Client: The target is an AsnC family transcriptional regulator from Nitrosotalea: MLQTSQLDRNVETTCVMINCESGSEGRIIDKIREIQGVKECVRTTGPYDILAIIESNTVELLKEIIENKIRKIQSVNATTTLVIATKF

The starting minibinder is: SSKKKKLLAIIAAGYWLIKREFKKQGVSAKLIKEFLSAVTSVMSKYKVDDPSDEDYPVSRKEAVNVAEKELLGKLEDPELAKAFKKAIKKLKQ

Consultant: All structures and binding effects discussed here are computed, and none are measured.

Client: What does Ala9Gly do in the binder's first helix?

Consultant: Predicted affinity rises. Ala9 rests against the target's Leu82, whereas Gly9 only grazes Leu82 and Met17. Removing the methyl group may let the helix settle more comfortably against the target's strands. This variant becomes the current lead.

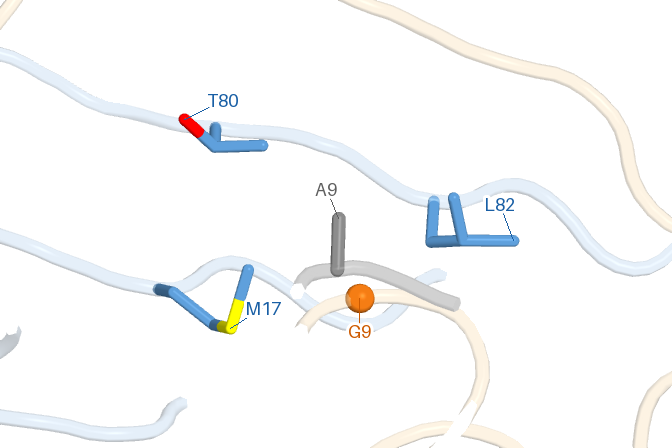
Ala9Gly near target Met17, Thr80 and Leu82, with the old side chain gray, the new one orange and target residues blue. Each close-up shows one of several predicted models, with close polar atoms joined by dashes; only those that persist from model to model count as bonds in the text.

Client: And Gly9Gln at the same position?

Consultant: That brings a large predicted loss. Gly9's light contact with target Met17 and Leu82 gives way to a complex that cannot be modelled reliably. Alongside the alanine result, this suggests there is little room for a side chain.

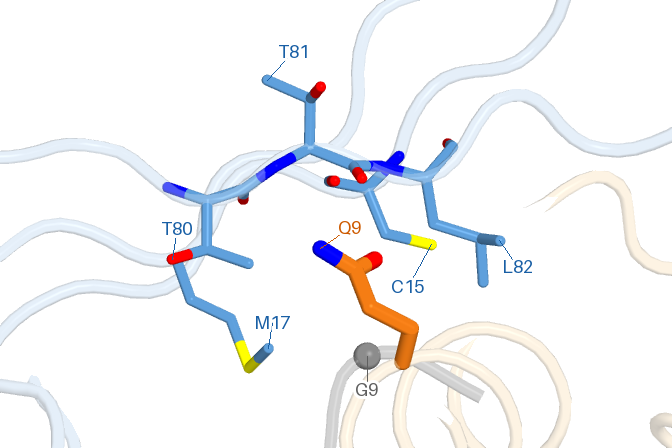
Gly9Gln near target Cys15, Met17 and Leu82.

Client: What about Lys6Ala, in the same helix?

Consultant: The calculation disfavors it. Both residues merely brush target Leu82, so local contacts offer no explanation. Elsewhere, binder Ala12 shifts from target Met17 to Cys15, and binder Ser59 leaves target Phe88.

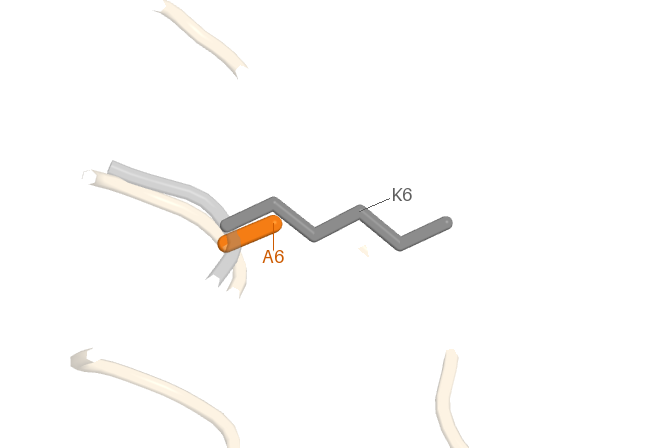
Lys6Ala, with no target residue close enough to be drawn.

Client: How does Arg60Val fare in the third helix?

Consultant: Predicted affinity falls sharply. Arg60 only skims target Ile84 and Thr86, yet with valine the binder has no dependable placement. Such light contacts do not account for the size of the loss.

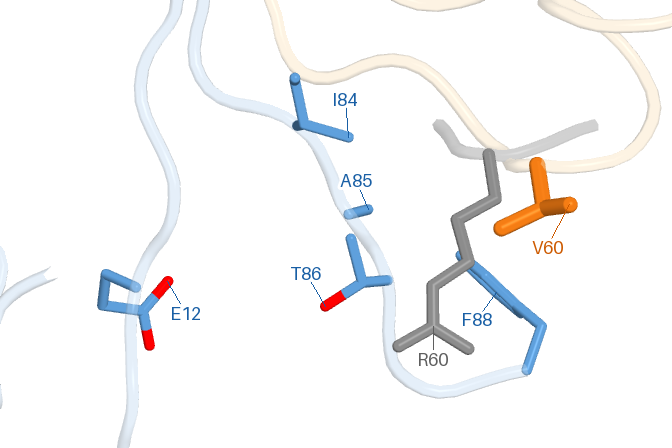
Arg60Val near target Glu12, Ile84 and Thr86.

Client: What happens with Asp55Tyr, on the binder's strand?

Consultant: It is expected to hurt. Asp55 forms a salt bridge with target Arg71 and a hydrogen bond to Thr81. Tyrosine trades these for packing against Lys63, Ile66 and Thr81, and binder Glu54 loses its backbone bond to target Thr79. The added packing apparently cannot replace the polar interactions.

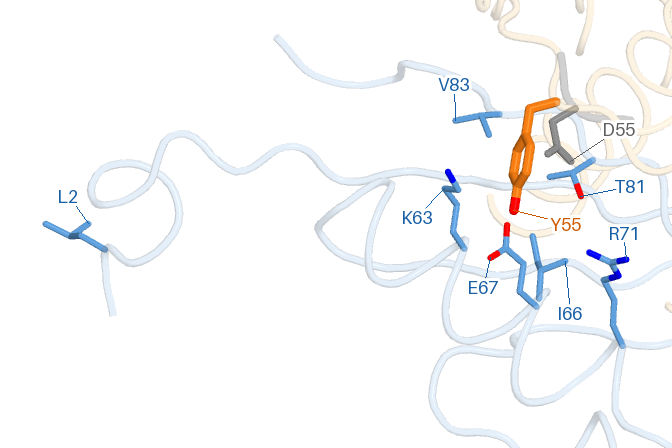
Asp55Tyr near target Lys63, Ile66, Arg71 and Thr81.

Client: And Trp16Arg, in the first helix?

Consultant: It is computed to be highly unfavorable. Trp16 lies against target Lys39, Glu40 and Ile53 and hydrogen-bonds to Glu55; with arginine, no trustworthy binding arrangement emerges. Despite the nearby glutamates, this site probably needs the broad, largely nonpolar ring more than a positive charge.

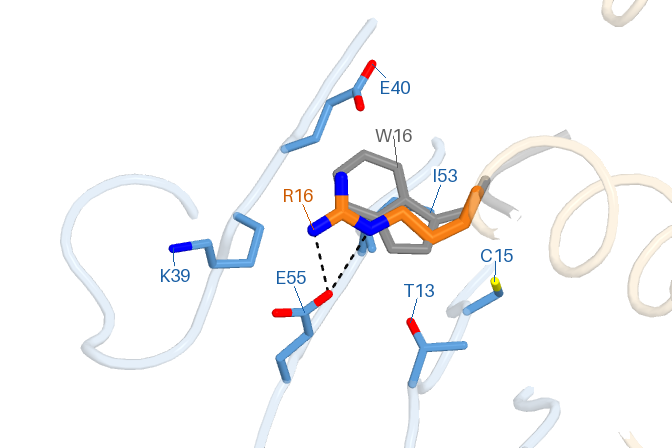
Trp16Arg near target Lys39, Glu40, Ile53 and Glu55.

Client: What does Lys5Leu do near the start of that helix?

Consultant: Predicted affinity drops steeply. Lys5 lightly touches target Met17, Tyr48 and Thr80, while leucine packs against Tyr48. Farther off, binder Ser52 gains a hydrogen bond to target Thr80, but binder Asp55 loses its salt bridge to target Arg71. The new packing may come with a less suitable seating of the binder.

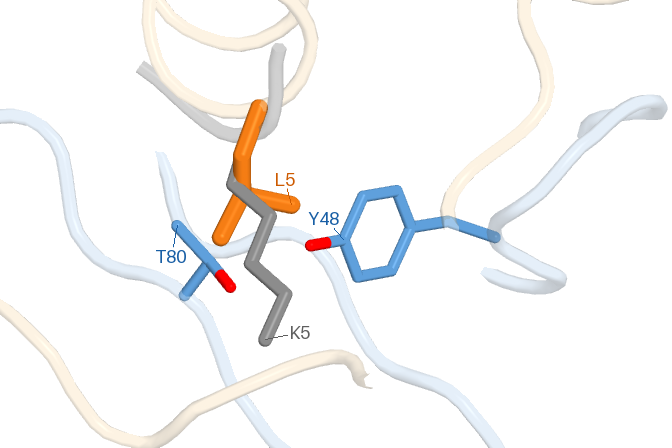
Lys5Leu near target Tyr48 and Thr80.

Client: How about Arg60Glu?

Consultant: The calculation strongly disfavors it. As with valine, the position of the binder becomes uncertain. This lead seems sensitive to replacing Arg60, though its faint contacts with target Ile84 and Thr86 do not show why.

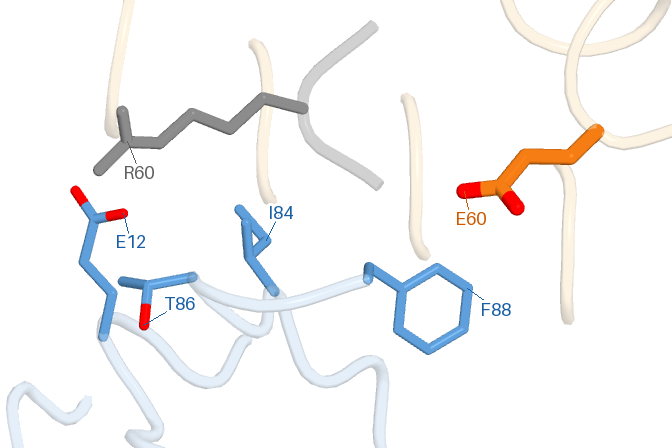
Arg60Glu near target Glu12, Ile84 and Thr86, with the variant laid onto the earlier design's pose.

Client: What about Lys5Leu + Asp55Ile together?

Consultant: The pair gives a large predicted loss. Leu5 packs against target Tyr48 and Thr80. Ile55 meets target Lys63 and Val83 but gives up aspartate's bonds to Arg71 and Thr81, and binder Glu54 again loses its backbone bond to target Thr79. Lys5Leu is very costly alone, so isoleucine's share is unclear.

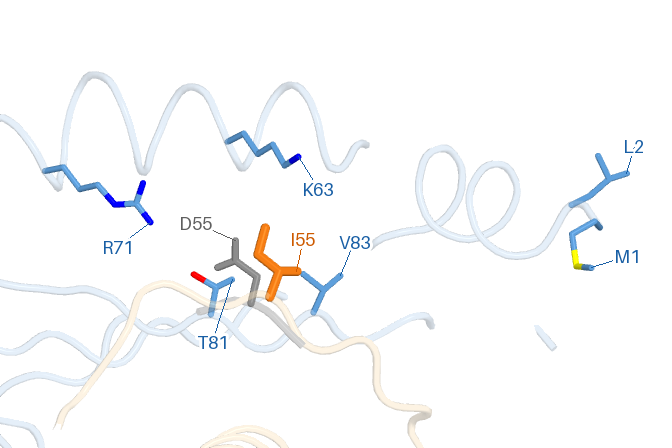
Asp55Ile near target Lys63, Arg71, Thr81 and Val83.

Client: And Glu54Val, on the strand?

Consultant: It is expected to hurt badly. Glu54 pairs through its backbone with target Thr79 and Thr81. Valine keeps the link to Thr81 and packs against Thr80, but loses Thr79. Although valine generally suits strands, here it may loosen the end of the pairing.

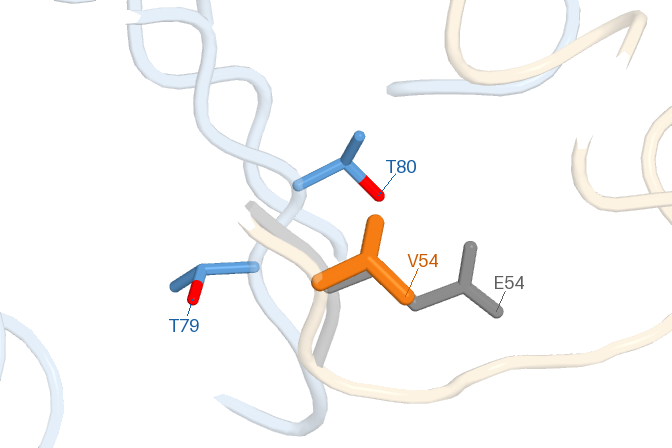
Glu54Val near target Thr79 and Thr80.

Client: What comes of Thr40Phe + Tyr56Phe, in the second helix and the strand?

Consultant: This is a predicted gain. Phe40 packs against target Thr44, as threonine does, but offers more nonpolar surface. Phe56 keeps the backbone bonds to target Thr81 and Val83 and the contact with Thr80, though Leu82 drops out in this model. Binder Ser44 also gains a hydrogen bond to target Thr45. Neither mutation can be credited separately, and both enter the current lead.

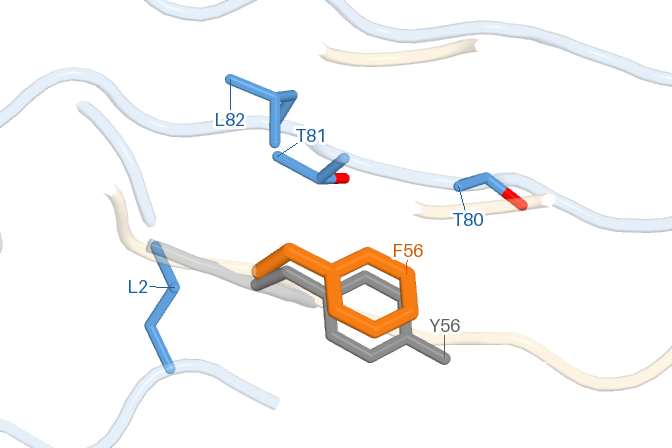
Tyr56Phe near target Thr80, Thr81 and Leu82.

Client: What does Pro57Thr do, next along the strand?

Consultant: The calculation favors it. Pro57 leans on target Phe88, whereas Thr57 packs against Ala85. Threonine suits an extended backbone and restores the amide hydrogen that proline lacks, which may improve the strand. The gain comes even though binder Arg20 and Arg60 lose salt bridges to target Glu12. Thr57 joins the current lead.

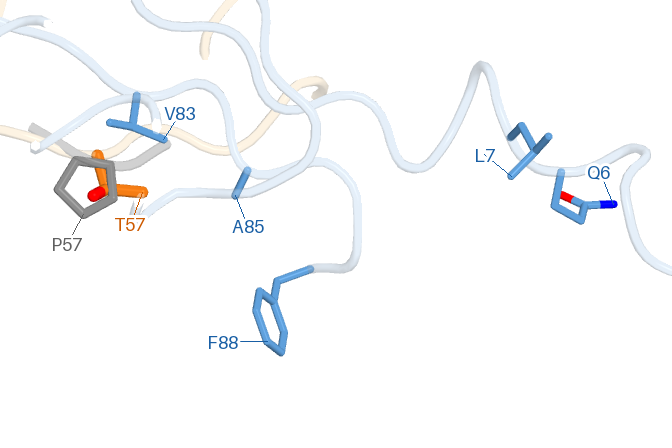
Pro57Thr near target Val83, Ala85 and Phe88.

Client: How about Val48Pro + Arg60Glu, in a loop and the third helix?

Consultant: Predicted affinity is essentially unchanged, so the current lead stays. Pro48 sits against target Pro47 just as valine does, and Glu60, like arginine, only grazes the target around Ile84 and Ala85. Binder Pro51 gains contact with target Asn19, while binder Ser44 loses its bonds to target Thr45 and Gly46. Glu60 is tolerated here, unlike before, perhaps because of Pro48 or the intervening changes to the lead.

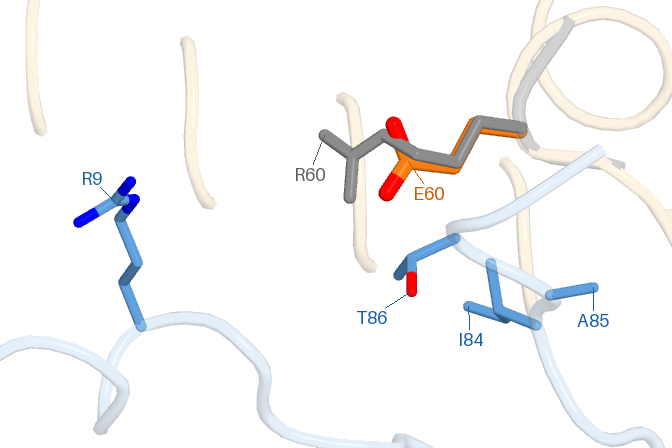
Arg60Glu near target Ile84, Ala85 and Thr86.

Client: And Phe40Ala + Phe56Leu?

Consultant: Predicted affinity falls a long way. In the current lead, Phe40 covers target Val42, Thr44 and Leu51, whereas alanine hardly reaches Thr45. Phe56 now packs against both target Thr80 and Leu82; leucine keeps Leu82 and the backbone pairing but loses Thr80. Reduced packing is a likely cause, though the two mutations cannot be separated.

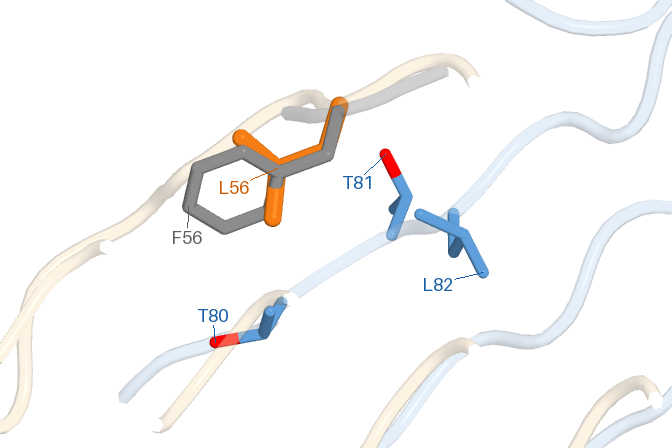
Phe56Leu near target Thr80, Thr81 and Leu82.

Client: What happens with Lys5Tyr?

Consultant: It is computed to be very unfavorable. Tyrosine packs against target Tyr48, replacing lysine's glancing contacts with Met17, Tyr48 and Thr80. As with leucine, firmer contact there brings no predicted benefit. Lysine's flexibility or charge may matter, but the contacts do not settle it.

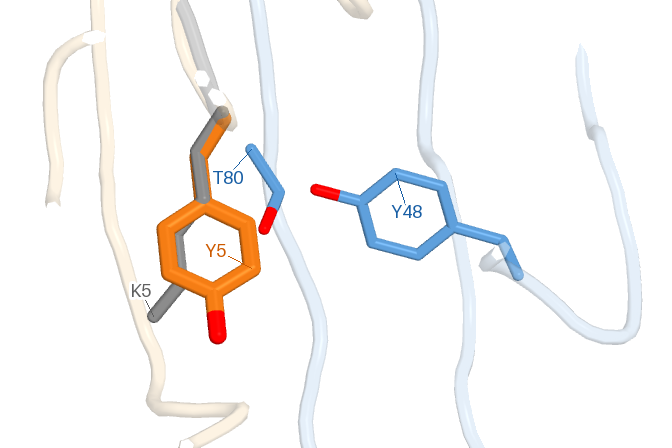
Lys5Tyr near target Tyr48 and Thr80.

Client: How does Phe56Glu fare?

Consultant: The result is a predicted loss. Glutamate retains the backbone bonds to target Thr81 and Val83 and the contact with Leu82, but loses Thr80. An aromatic ring probably covers this uncharged patch better than a carboxylate does.

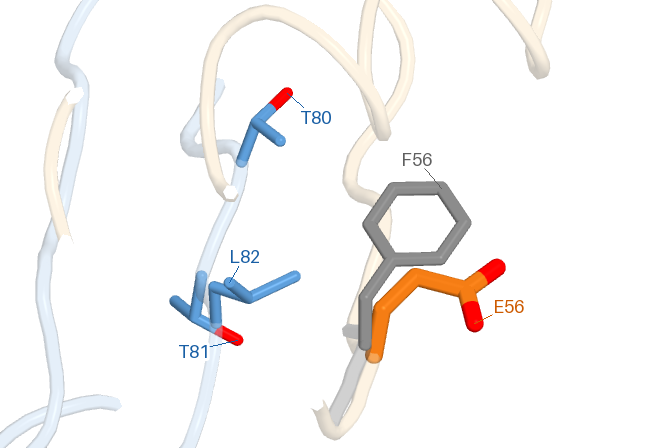
Phe56Glu near target Thr80, Thr81 and Leu82.

Client: What about Leu8Asn + Leu36Arg, in the first and second helices?

Consultant: Together they are expected to hurt. Leu8 packs against target Met17 and Tyr48, while asparagine keeps only Tyr48. Leu36 has no stable target contact, and arginine adds a salt bridge to target Glu40 and packing against Val42. However, binder Ser44 loses its bonds to target Thr45 and Gly46, and binder Val48 leaves target Pro47. The losses seem to outweigh the new bridge, but either mutation could be responsible.

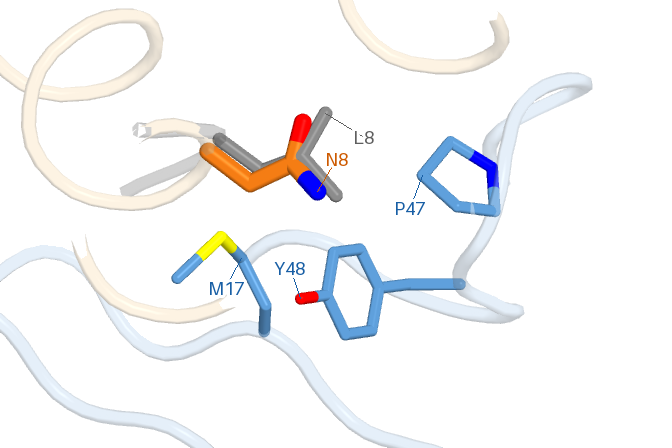
Leu8Asn near target Met17, Pro47 and Tyr48.

Client: Which design comes out best overall?

Consultant: The one carrying Ala9Gly + Thr40Phe + Tyr56Phe + Pro57Thr. It shows a large predicted gain over the start, with a confidently modelled interface. Its sequence is: SSKKKKLLGIIAAGYWLIKREFKKQGVSAKLIKEFLSAVFSVMSKYKVDDPSDEDFTVSRKEAVNVAEKELLGKLEDPELAKAFKKAIKKLKQ

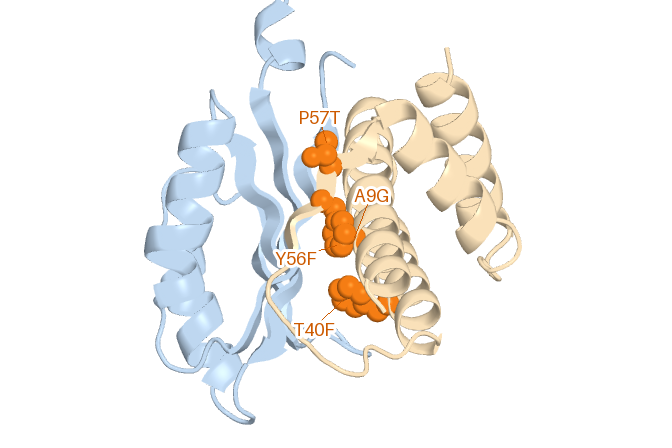
The final complex, with the target pale blue, the binder pale orange and side chains that differ from the start as orange spheres.

Client: So what does this target want from a binder?

Consultant: The predictions favor a strand whose backbone, at binder positions 54, 56 and 58, pairs with the target from Thr79 to Ala85. Along it, they prefer glutamate over valine at 54, an aromatic ring at 56 and threonine over proline at 57. Binder Asp53 and Asp55 supply negative charge beside target Arg71.

In the first helix, they favor glycine at 9, lysine at 5 and 6, and Trp16 against target Lys39, Glu40 and Ile53. Binder Leu8, Ile10, Ala13 and Leu17 provide nonpolar cover for target Met17, Tyr48, Leu82 and Ile84, while binder Tyr15, Lys19 and Arg20 engage target Glu40 and Glu55. In the second helix, Phe40 appears to suit the target patch of Val42, Thr44 and Leu51, although its effect is never isolated.

The calculations argue against bulk at binder position 9, charge in place of the rings at 16 and 56, and hydrophobic replacements at 5, 54 and 55, even when these add packing. Replacing Arg60 is risky, with an effect that seems to depend on the rest of the design.